# Side-chain recognition between a minibinder and a Legionella cyclic nucleotide-binding protein

The target is a cyclic nucleotide-binding protein from Legionella.

Target sequence: MDTLEILKSSELFSNLSDTQLVQLVSLCHQEHFENGDFLINEGDCPGPCFLIVSGRVQVYRERGYDRKWQLAELGPGAILGELAIIDGLPRSASIVALEDTEALAIDEEDFKKMMENNPLIALNLLPHIAKILRRTQDELYLTTFVLK

Starting binder sequence: HKVSEELLDKAFNLGVKLLKKYVKKGDVFEIGANDEEIEKGVIMPMYLFVNGRIIYLIILIDKNDEISYSIKEVENPEEARKFAEEFLNQ

Computed backbone of the complex, before any changes:
């Protein structure tokens, strides 16, 4: 499986040129996770975001103060933890590898440099953020009965 | 009447089991849930997103700690809310 092909298929980076994608990869570092390894622990300080290149992860959020549960399984092309880079808040869910998983890790500083050096990347984040917002609105509507 | 954490966990686990029947091996999916007190007891609306589909589940834990539920594939969140209202008004 080709890392560039995974990036091209991702929603966030699908509009970037091959040259831009190579530049993006050069700013990241690869990390490997075995089955059961945590990529992100809920409540941790903000850290890198991850793009899954191969493998499979589970996202889990236990019911806490806000009375919400979440369970998801995601695969190649998934981007995880990117919102914490934007807002600086603690990690809101745990992410654990379900099998041998390869990921590109992008530190906050490197992500900001990418956007500064290539404003098209920043522009392409806007549709992704809009999609997250719309999905969050749907999730809220599905899980809160009394809101009008 | 307060519902124990054990009963809430039981309801959530039941809901996950019911929703996972729509999930095939290797699917990317998301399950979410909340709980909320109402006059009849505690409700737990739950959803599954899989393959562009929305599967909605509404669980009621009544004042006798008895669990009932109804499940439906919906086209949009508004349909889910109407479905939940119909279930709760029975």
């Amino acid at each position: 499986m080709d890392t560039l092909e995974i990036l091209k298929s991702s929603e966030l980076f699908s509009n970037l040129s091959d040259t831009q994608l190579v530049q993006l990869v050069s700013l990241c570092h690869q990390e490997h996770f075995e089955n059961g390894d945590f990529l992100i622990n809920e409540g941790d300080c903000p850290g890198p975001c991850f793009l899954i290149v191969s493998g499979r992860v589970q996202v889990y959020r236990e019911r806490g103060y806000d009375r919400k549960w979440q369970l998801a399984e995601l695969g190649p092309g998934a981007i995880l933890g990117e919102l914490a880079i934007i807002d600086g808040l603690p990690r809101s869910a745990s992410i654990v590898a379900l099998e041998d998983t390869e990921a590109l890790a992008i530190d906050e500083e490197d992500f900001k440099k990418m956007m500064e050096n290539n404003p098209l990347i920043a522009l392409n984040l806007l549709p992704h953020i809009a999609k997250i917002l719309r999905r969050t609105q749907d999730e809220l509507y599905l899980t809160t009965f009394v809101l009008k | 009447h307060k519902v124990s954490e054990e009963l809430l966990d039981k309801a959530f686990n039941l809901g996950v089991k019911l929703l996972k029947k729509y999930v095939k091996k290797g699917d990317v999916f998301e399950i979410g849930a909340n709980d909320e007190e109402i006059e009849k007891g505690v409700i737990m609306p739950m959803y599954l997103f899989v393959n562009g589909r929305i599967i909605y589940l509404i669980i009621l834990i009544d004042k006798n700690d008895e669990i009932s539920y109804s499940i439906k594939e919906v086209e949009n969140p508004e349909e889910a809310r109407k479905f939940a209202e119909e279930f709760l008004n029975q």

All structures and outcomes described here are computed from a structural model and, however plausible, have not been verified by measurement.

## Step 1: A33I

Binder A33, in strand 1, pairs its backbone with target W69 and rests against that residue. Replacing it with isoleucine is predicted to be deleterious, so the starting design remains the running best. I33 keeps both interactions, but binder D35 loses contact with W69, suggesting that the branched side chain crowds its surroundings.

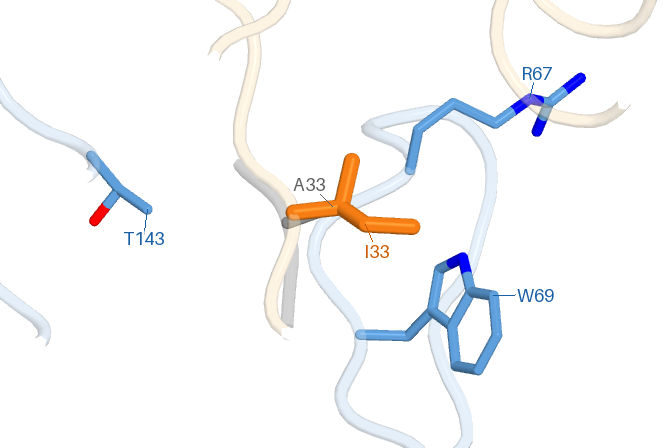
A33I is shown with the old side chain in gray, the new one in orange, and target R67, W69 and T143 in blue. Only one of the repeated predictions is pictured each time, with dashes for its possible hydrogen bonds; the text counts only contacts that most of the models share.

## Step 2: Y47L + F49L + R81Y

In binder strand 2, Y47 covers target E139, L142 and T143, while F49 covers R135, E139 and L142. Binder R81, in helix 2, touches target Y141 and F145 and hydrogen-bonds to the backbone of Y141 and T144. The combination is expected to hurt greatly and is dropped.

L47 retains its partners, but L49 reaches only R135, and Y81 keeps only F145. Reduced coverage of the target helix and the missing hydrogen bonds could both contribute.

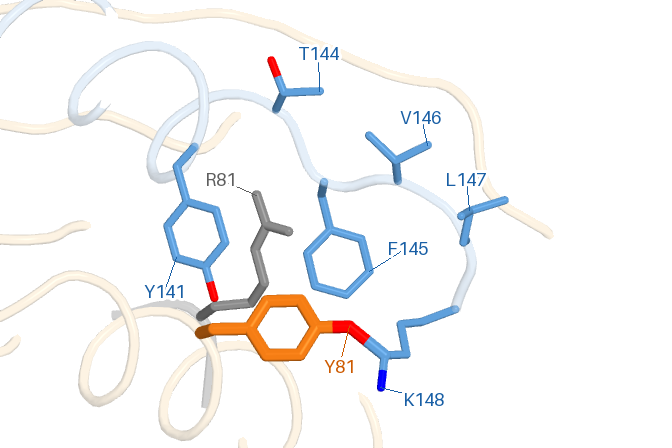
R81Y is shown with target Y141, T144 and F145.

## Step 3: D27P + I43F + F49L

Binder loop residue D27 hydrogen-bonds through its backbone to target R56. In strand 2, I43 touches target F145, and F49 lies along the target helix. These substitutions are predicted to be strongly deleterious and are discarded.

P27 has no lasting contact, F43 still meets F145, and L49 again gives up E139 and L142. F49L is common to this setback and the previous one, which makes it a suspect, though neither step isolates it.

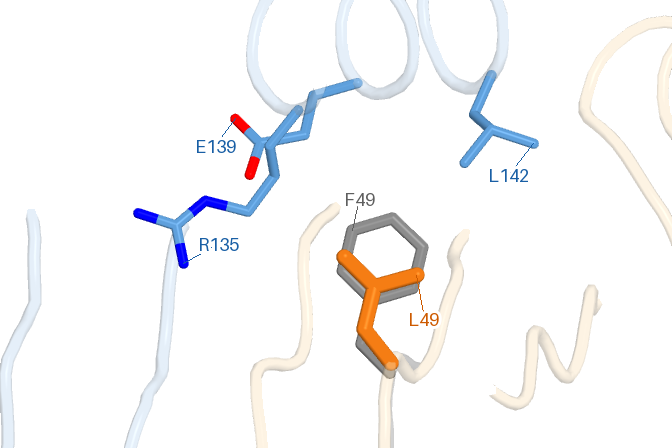
F49L is shown with target R135, E139 and L142.

## Step 4: V16I + N34F + L88Q

Binder V16, in helix 1, grazes target L71. Loop residue N34 touches target T143 and hydrogen-bonds to its backbone, while L88, in helix 2, meets target F145. The predicted effect is neutral, leaving the running best unchanged.

I16 settles against L71, and F34 spans target R67, K68, T143 and L147. However, Q88 leaves F145, and binder E36 and R81 lose their hydrogen bonds to the target backbone. Gains and losses may cancel.

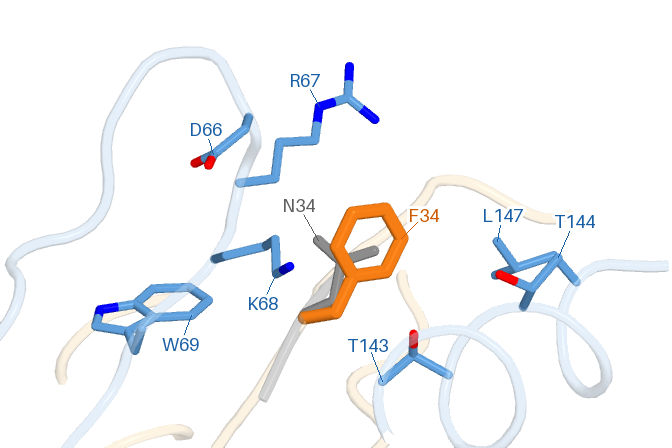
N34F is shown among target R67, K68, T143 and L147.

## Step 5: A33S + N34Q + I54A

Binder A33 and N34 contact target W69 and T143, respectively, and I54, in strand 3, leans on target L142. Together the substitutions are expected to hurt, and none is kept.

S33 preserves the backbone pairing but no longer nestles against W69, and A54 falls short of L142. Q34 hydrogen-bonds to target T144 and the backbone of D66, but these polar contacts apparently do not repay the lost nonpolar ones.

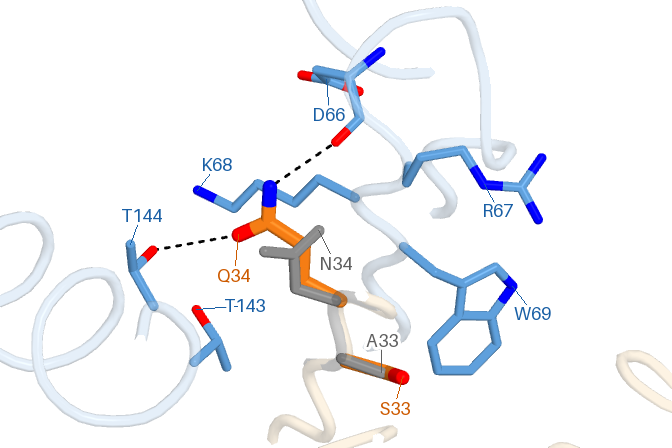
N34Q and A33S are shown with target D66, R67, K68, W69 and T144.

## Step 6: V28D

Binder V28, in the loop before strand 1, sits against target L74. Aspartate here is predicted to be beneficial, and V28D enters the running best.

D28 keeps the L74 contact while adding a salt bridge to target R56 and a hydrogen bond to the backbone of target G75. The short acidic side chain probably satisfies polar groups that valine cannot use.

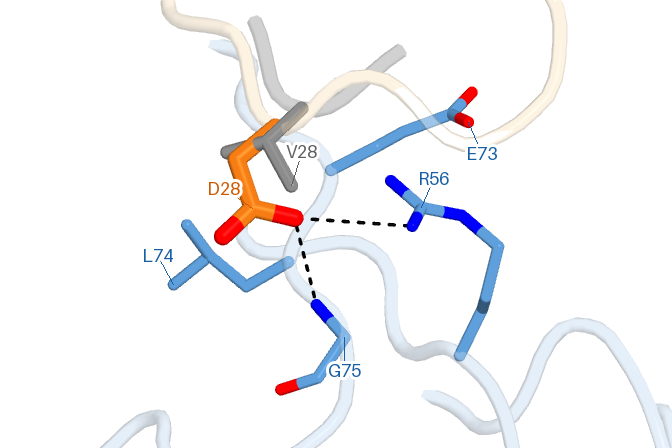
V28D is shown with target R56, L74 and G75.

## Step 7: D9A + F29V + P77I

Binder D9, in helix 1, only brushes target W69. F29, in strand 1, lies against target E73 and pairs with its backbone, and P77, in helix 2, meets target D138, Y141 and L142. The set is predicted to be deleterious and is not retained.

The new residues keep the same partners, yet binder E30 loses target Q70 and A72, and binder I54 loses L142. The cost may come from a shift in fit that cannot be assigned to one substitution.

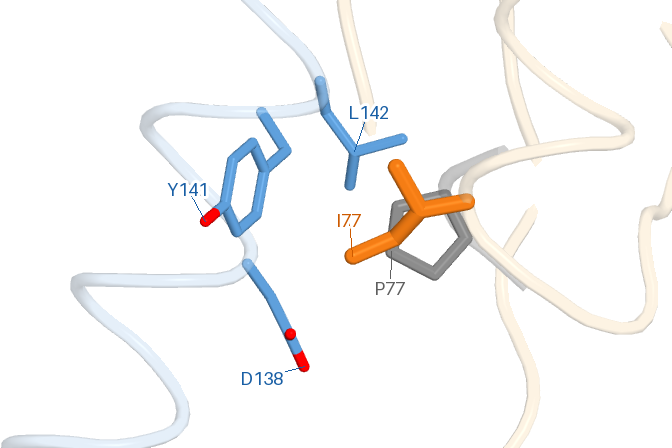
P77I is shown with target D138, Y141 and L142.

## Step 8: L88D

Binder L88, near the end of helix 2, contacts target F145. The change to aspartate is predicted to be neutral, and leucine stays. D88 still touches F145, so this position seems to depend little on hydrophobic character, in keeping with step 4.

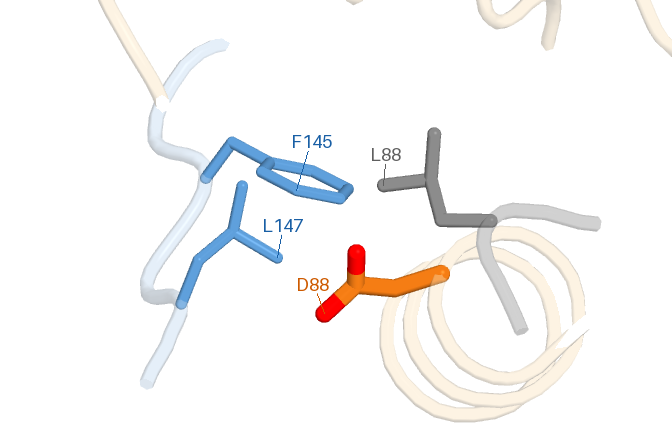
L88D is shown beside target F145 and L147.

## Step 9: D28I + F29Y

Binder D28 engages target R56, L74 and G75, and its neighbor F29 pairs with target E73. Changing both is expected to hurt, so the running best stands.

Y29 adds a hydrogen bond to E73, but I28 loses the polar interactions and only skims the target. The loss of aspartate is the likelier cause, given step 6, although tyrosine is not tested alone.

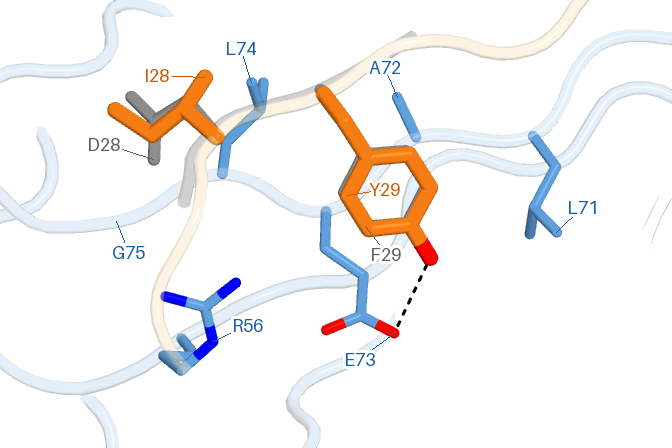
F29Y and D28I are shown with target R56, E73, L74 and G75.

## Step 10: D28R

This substitution reverses the charge of binder D28, the partner of target R56 and the G75 backbone. It is predicted to be deleterious, and aspartate is retained.

R28 still touches target L74 and finds the backbone of target P76, but the bonds to R56 and G75 disappear. A positive charge near R56 is probably unfavorable, and the long side chain does not reproduce the fit of aspartate.

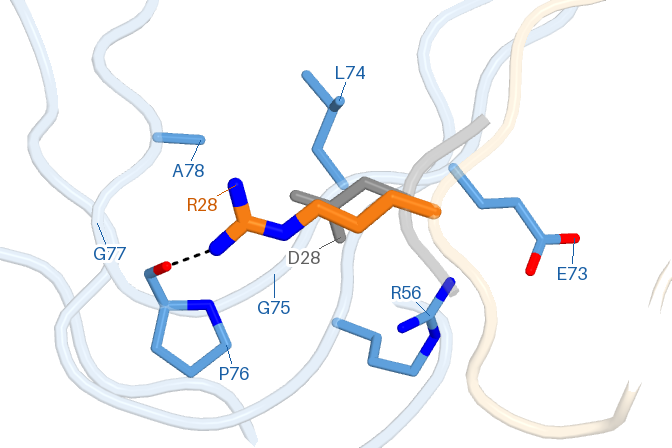
D28R is shown with target R56, L74, G75 and P76.

## Step 11: F12Y + E30Y

Binder F12, in helix 1, rests on target W69. E30, in strand 1, touches target A72, hydrogen-bonds to Q70 and forms a salt bridge with R135, but lies near the like charge of E139. The pair is expected to help, and both tyrosines join the running best.

Y12 keeps the W69 contact, while Y30 lies across target A72, L74 and R135. Binder Y47 also gains a hydrogen bond to E139. Broader packing and relief of charge repulsion plausibly outweigh the lost polar bonds, though F12Y may share the credit.

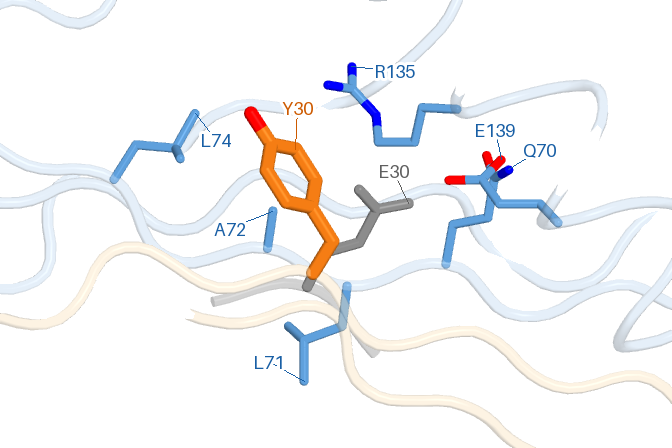
E30Y is shown with target Q70, A72, L74, R135 and E139.

## Step 12: F29D + Y47I + F49L

Binder F29 pairs with target E73, while Y47 and F49 cover the target helix around E139 and L142. The predicted effect is strongly deleterious, and the set is rejected.

D29 puts a negative charge beside E73, I47 cannot hydrogen-bond to E139, and L49 once more reaches only target R135. The backbone pairing of binder A33 with target W69 also goes. Repulsion and poorer helix coverage probably act together.

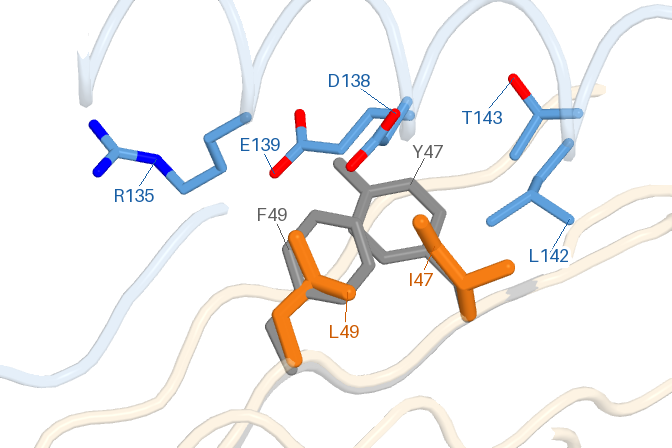
Y47I and F49L are shown with target R135, D138, E139, L142 and T143.

## Step 13: E85D

Binder E85, in helix 2, lies against target F145. Shortening it to aspartate is expected to make little difference and is not adopted. D85 scarcely reaches F145, suggesting that the original contact contributes little.

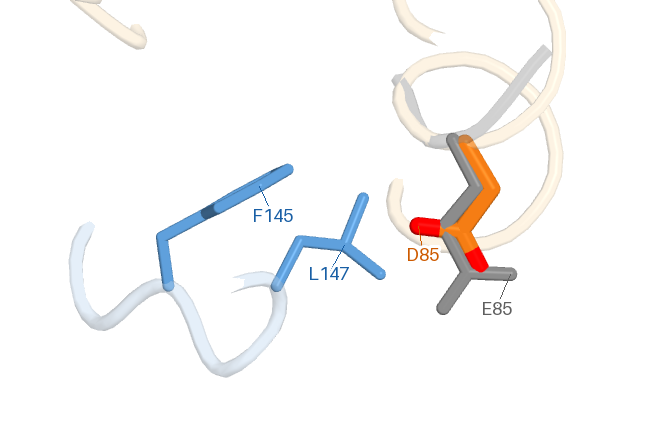
E85D is shown near target F145 and L147.

## Step 14: F49R

In the running best, binder F49 spans target R135, D138, E139 and L142. Arginine in its place is predicted to be deleterious, so phenylalanine stays.

R49 forms a salt bridge with D138 but gives up the ring's broad contact, and binder I54 loses L142. This single substitution suggests that aromatic coverage is worth more here than a complementary charge, even though the surface is rich in charged residues.

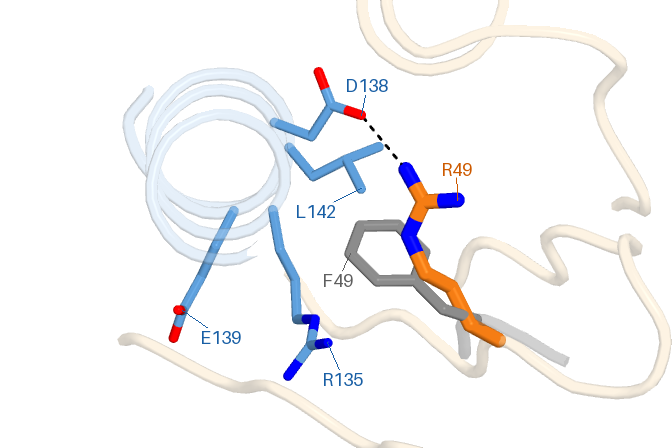
F49R is shown with target R135, D138, E139 and L142.

## Step 15: E78M + E85S

In binder helix 2, E78 hydrogen-bonds to target Y141 and E85 touches target F145. Replacing both is predicted to be neutral, and the running best is unchanged. M78 makes only glancing contact with Y141, and S85 has no persistent partner. Both glutamates appear peripheral to recognition.

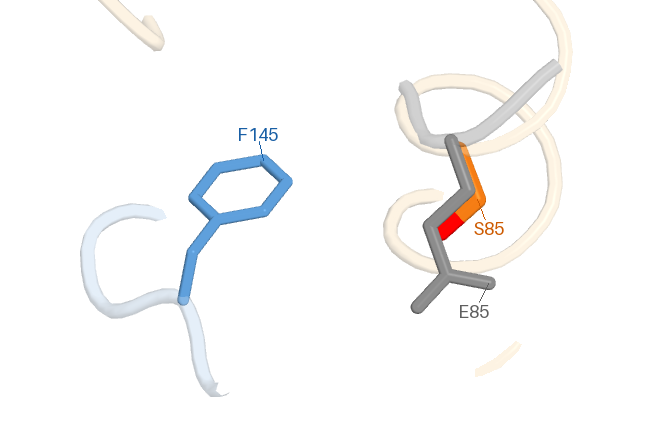
E85S is shown with target F145.

## Step 16: E36D

Binder loop residue E36 now touches target V146 and hydrogen-bonds to its backbone. Aspartate is expected neither to help nor to hurt and is not carried forward. The shorter D36 loses these contacts, perhaps cheaply because water can replace a hydrogen bond between loops.

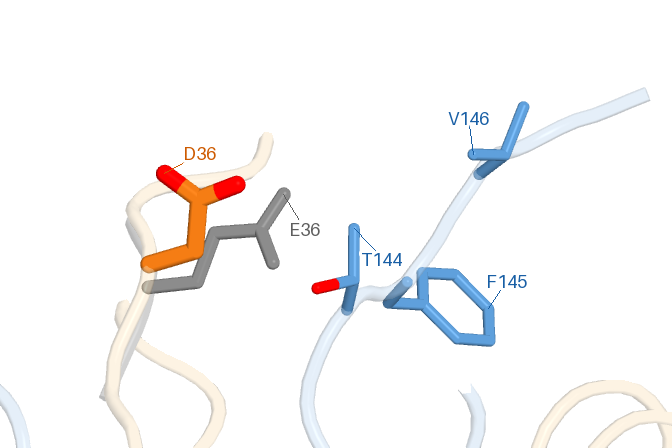
E36D is shown with target T144, F145 and V146.

## Step 17: Y30E + F49K + S70E

Binder Y30 covers target A72, L74 and R135, and F49 covers the target helix. Binder S70, in strand 4, has no regular target partner. The combination is expected to hurt and is set aside.

E30 again lies near the negative charge of target E139, K49 trades the ring's contacts for a salt bridge with E139, and binder E70 stays out of contact. The result agrees with steps 11 and 14, pointing to the loss of the aromatic rings as the likely cause.

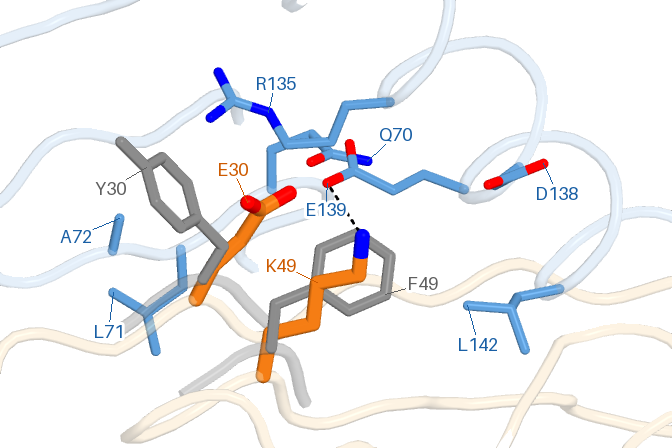
Y30E and F49K are shown with target A72, R135, E139 and L142.

## Step 18: A33Q

Binder A33 sits against target W69, with their backbones paired. Glutamine is predicted to be deleterious, and alanine remains.

Q33 still touches W69, but the backbone pairing breaks, as does the salt bridge from binder D35 to target R67. With steps 1 and 5, this suggests a site suited to a side chain that is both small and nonpolar.

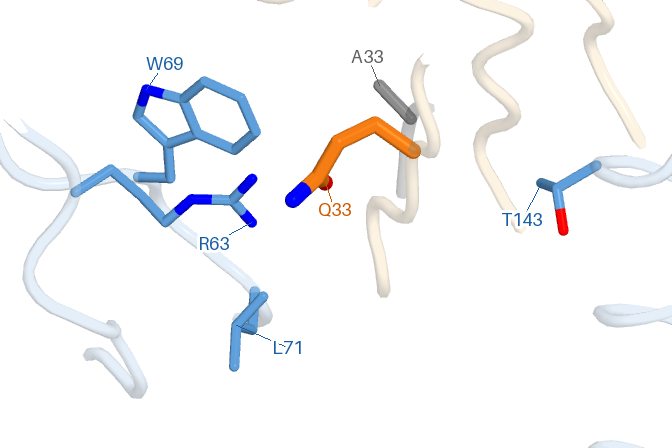
A33Q is shown with target R63, W69, L71 and T143.

## Step 19: L8P + D27E + F29I

Binder L8, in helix 1, lightly brushes target R63 and W69. D27 hydrogen-bonds through its backbone to target R56, and F29 pairs with target E73. The set is predicted to be beneficial and becomes part of the running best.

P8 rests against W69, and binder D9 gains a hydrogen bond to that tryptophan, while E27 and I29 preserve the earlier contacts. Meanwhile, R56 loses its bond to binder G26 and its salt bridge with D28, and binder I54 leaves target L142. A closer fit around W69 may explain the gain, but the contacts do not settle which substitution is responsible.

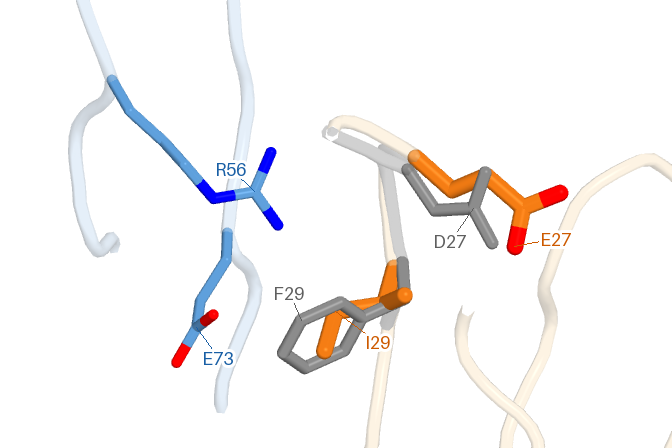
F29I and D27E are shown with target R56 and E73.

## The resulting design

The best design overall carries L8P + F12Y + D27E + V28D + F29I + E30Y. It is predicted to be far better than the start, and its interface is modelled with confidence.

Final binder sequence: HKVSEELPDKAYNLGVKLLKKYVKKGEDIYIGANDEEIEKGVIMPMYLFVNGRIIYLIILIDKNDEISYSIKEVENPEEARKFAEEFLNQ

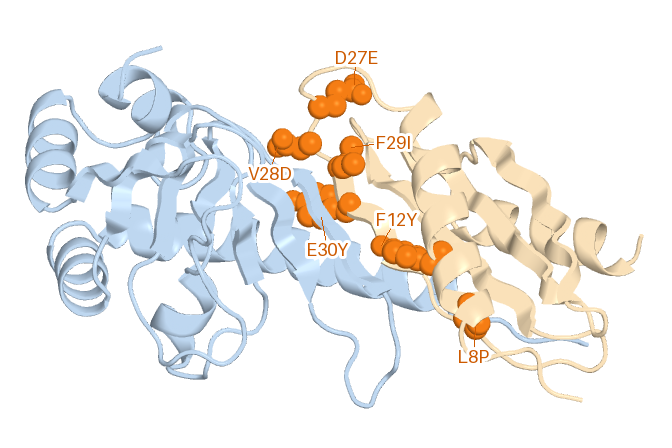
The final complex is shown with the target in pale blue, the binder in pale orange, and side chains that differ from the start as orange spheres.

## What this target wants from a binder

The predictions favor a binder strand whose positions 29, 31 and 33 pair with the backbone of target E73, L71 and W69. Alanine is preferred at 33, and binder P8, D9, Y12 and M44 further surround W69. Position 29 accommodates phenylalanine or isoleucine. Aspartate is the favored residue at 28, where its hydrogen bond to target G75 persists even when the salt bridge to R56 does not.

Against the target helix from R135 to T143, the predictions favor aromatic side chains: binder Y30, Y47 and F49, with the most direct evidence for F49. Binder R81 adds hydrogen bonds to the target backbone, though its contribution is never isolated. Binder positions 36, 78, 85 and 88 tolerate the substitutions tried.

The modelled outcomes argue against extra bulk at binder position 33, a positive or nonpolar residue at 28, and an aliphatic or charged replacement at 49. Less directly, they disfavor acidic side chains at 29 and 30, next to target E73 and E139. On this target's helix, a new salt bridge is not expected to make up for the loss of a well-seated aromatic ring.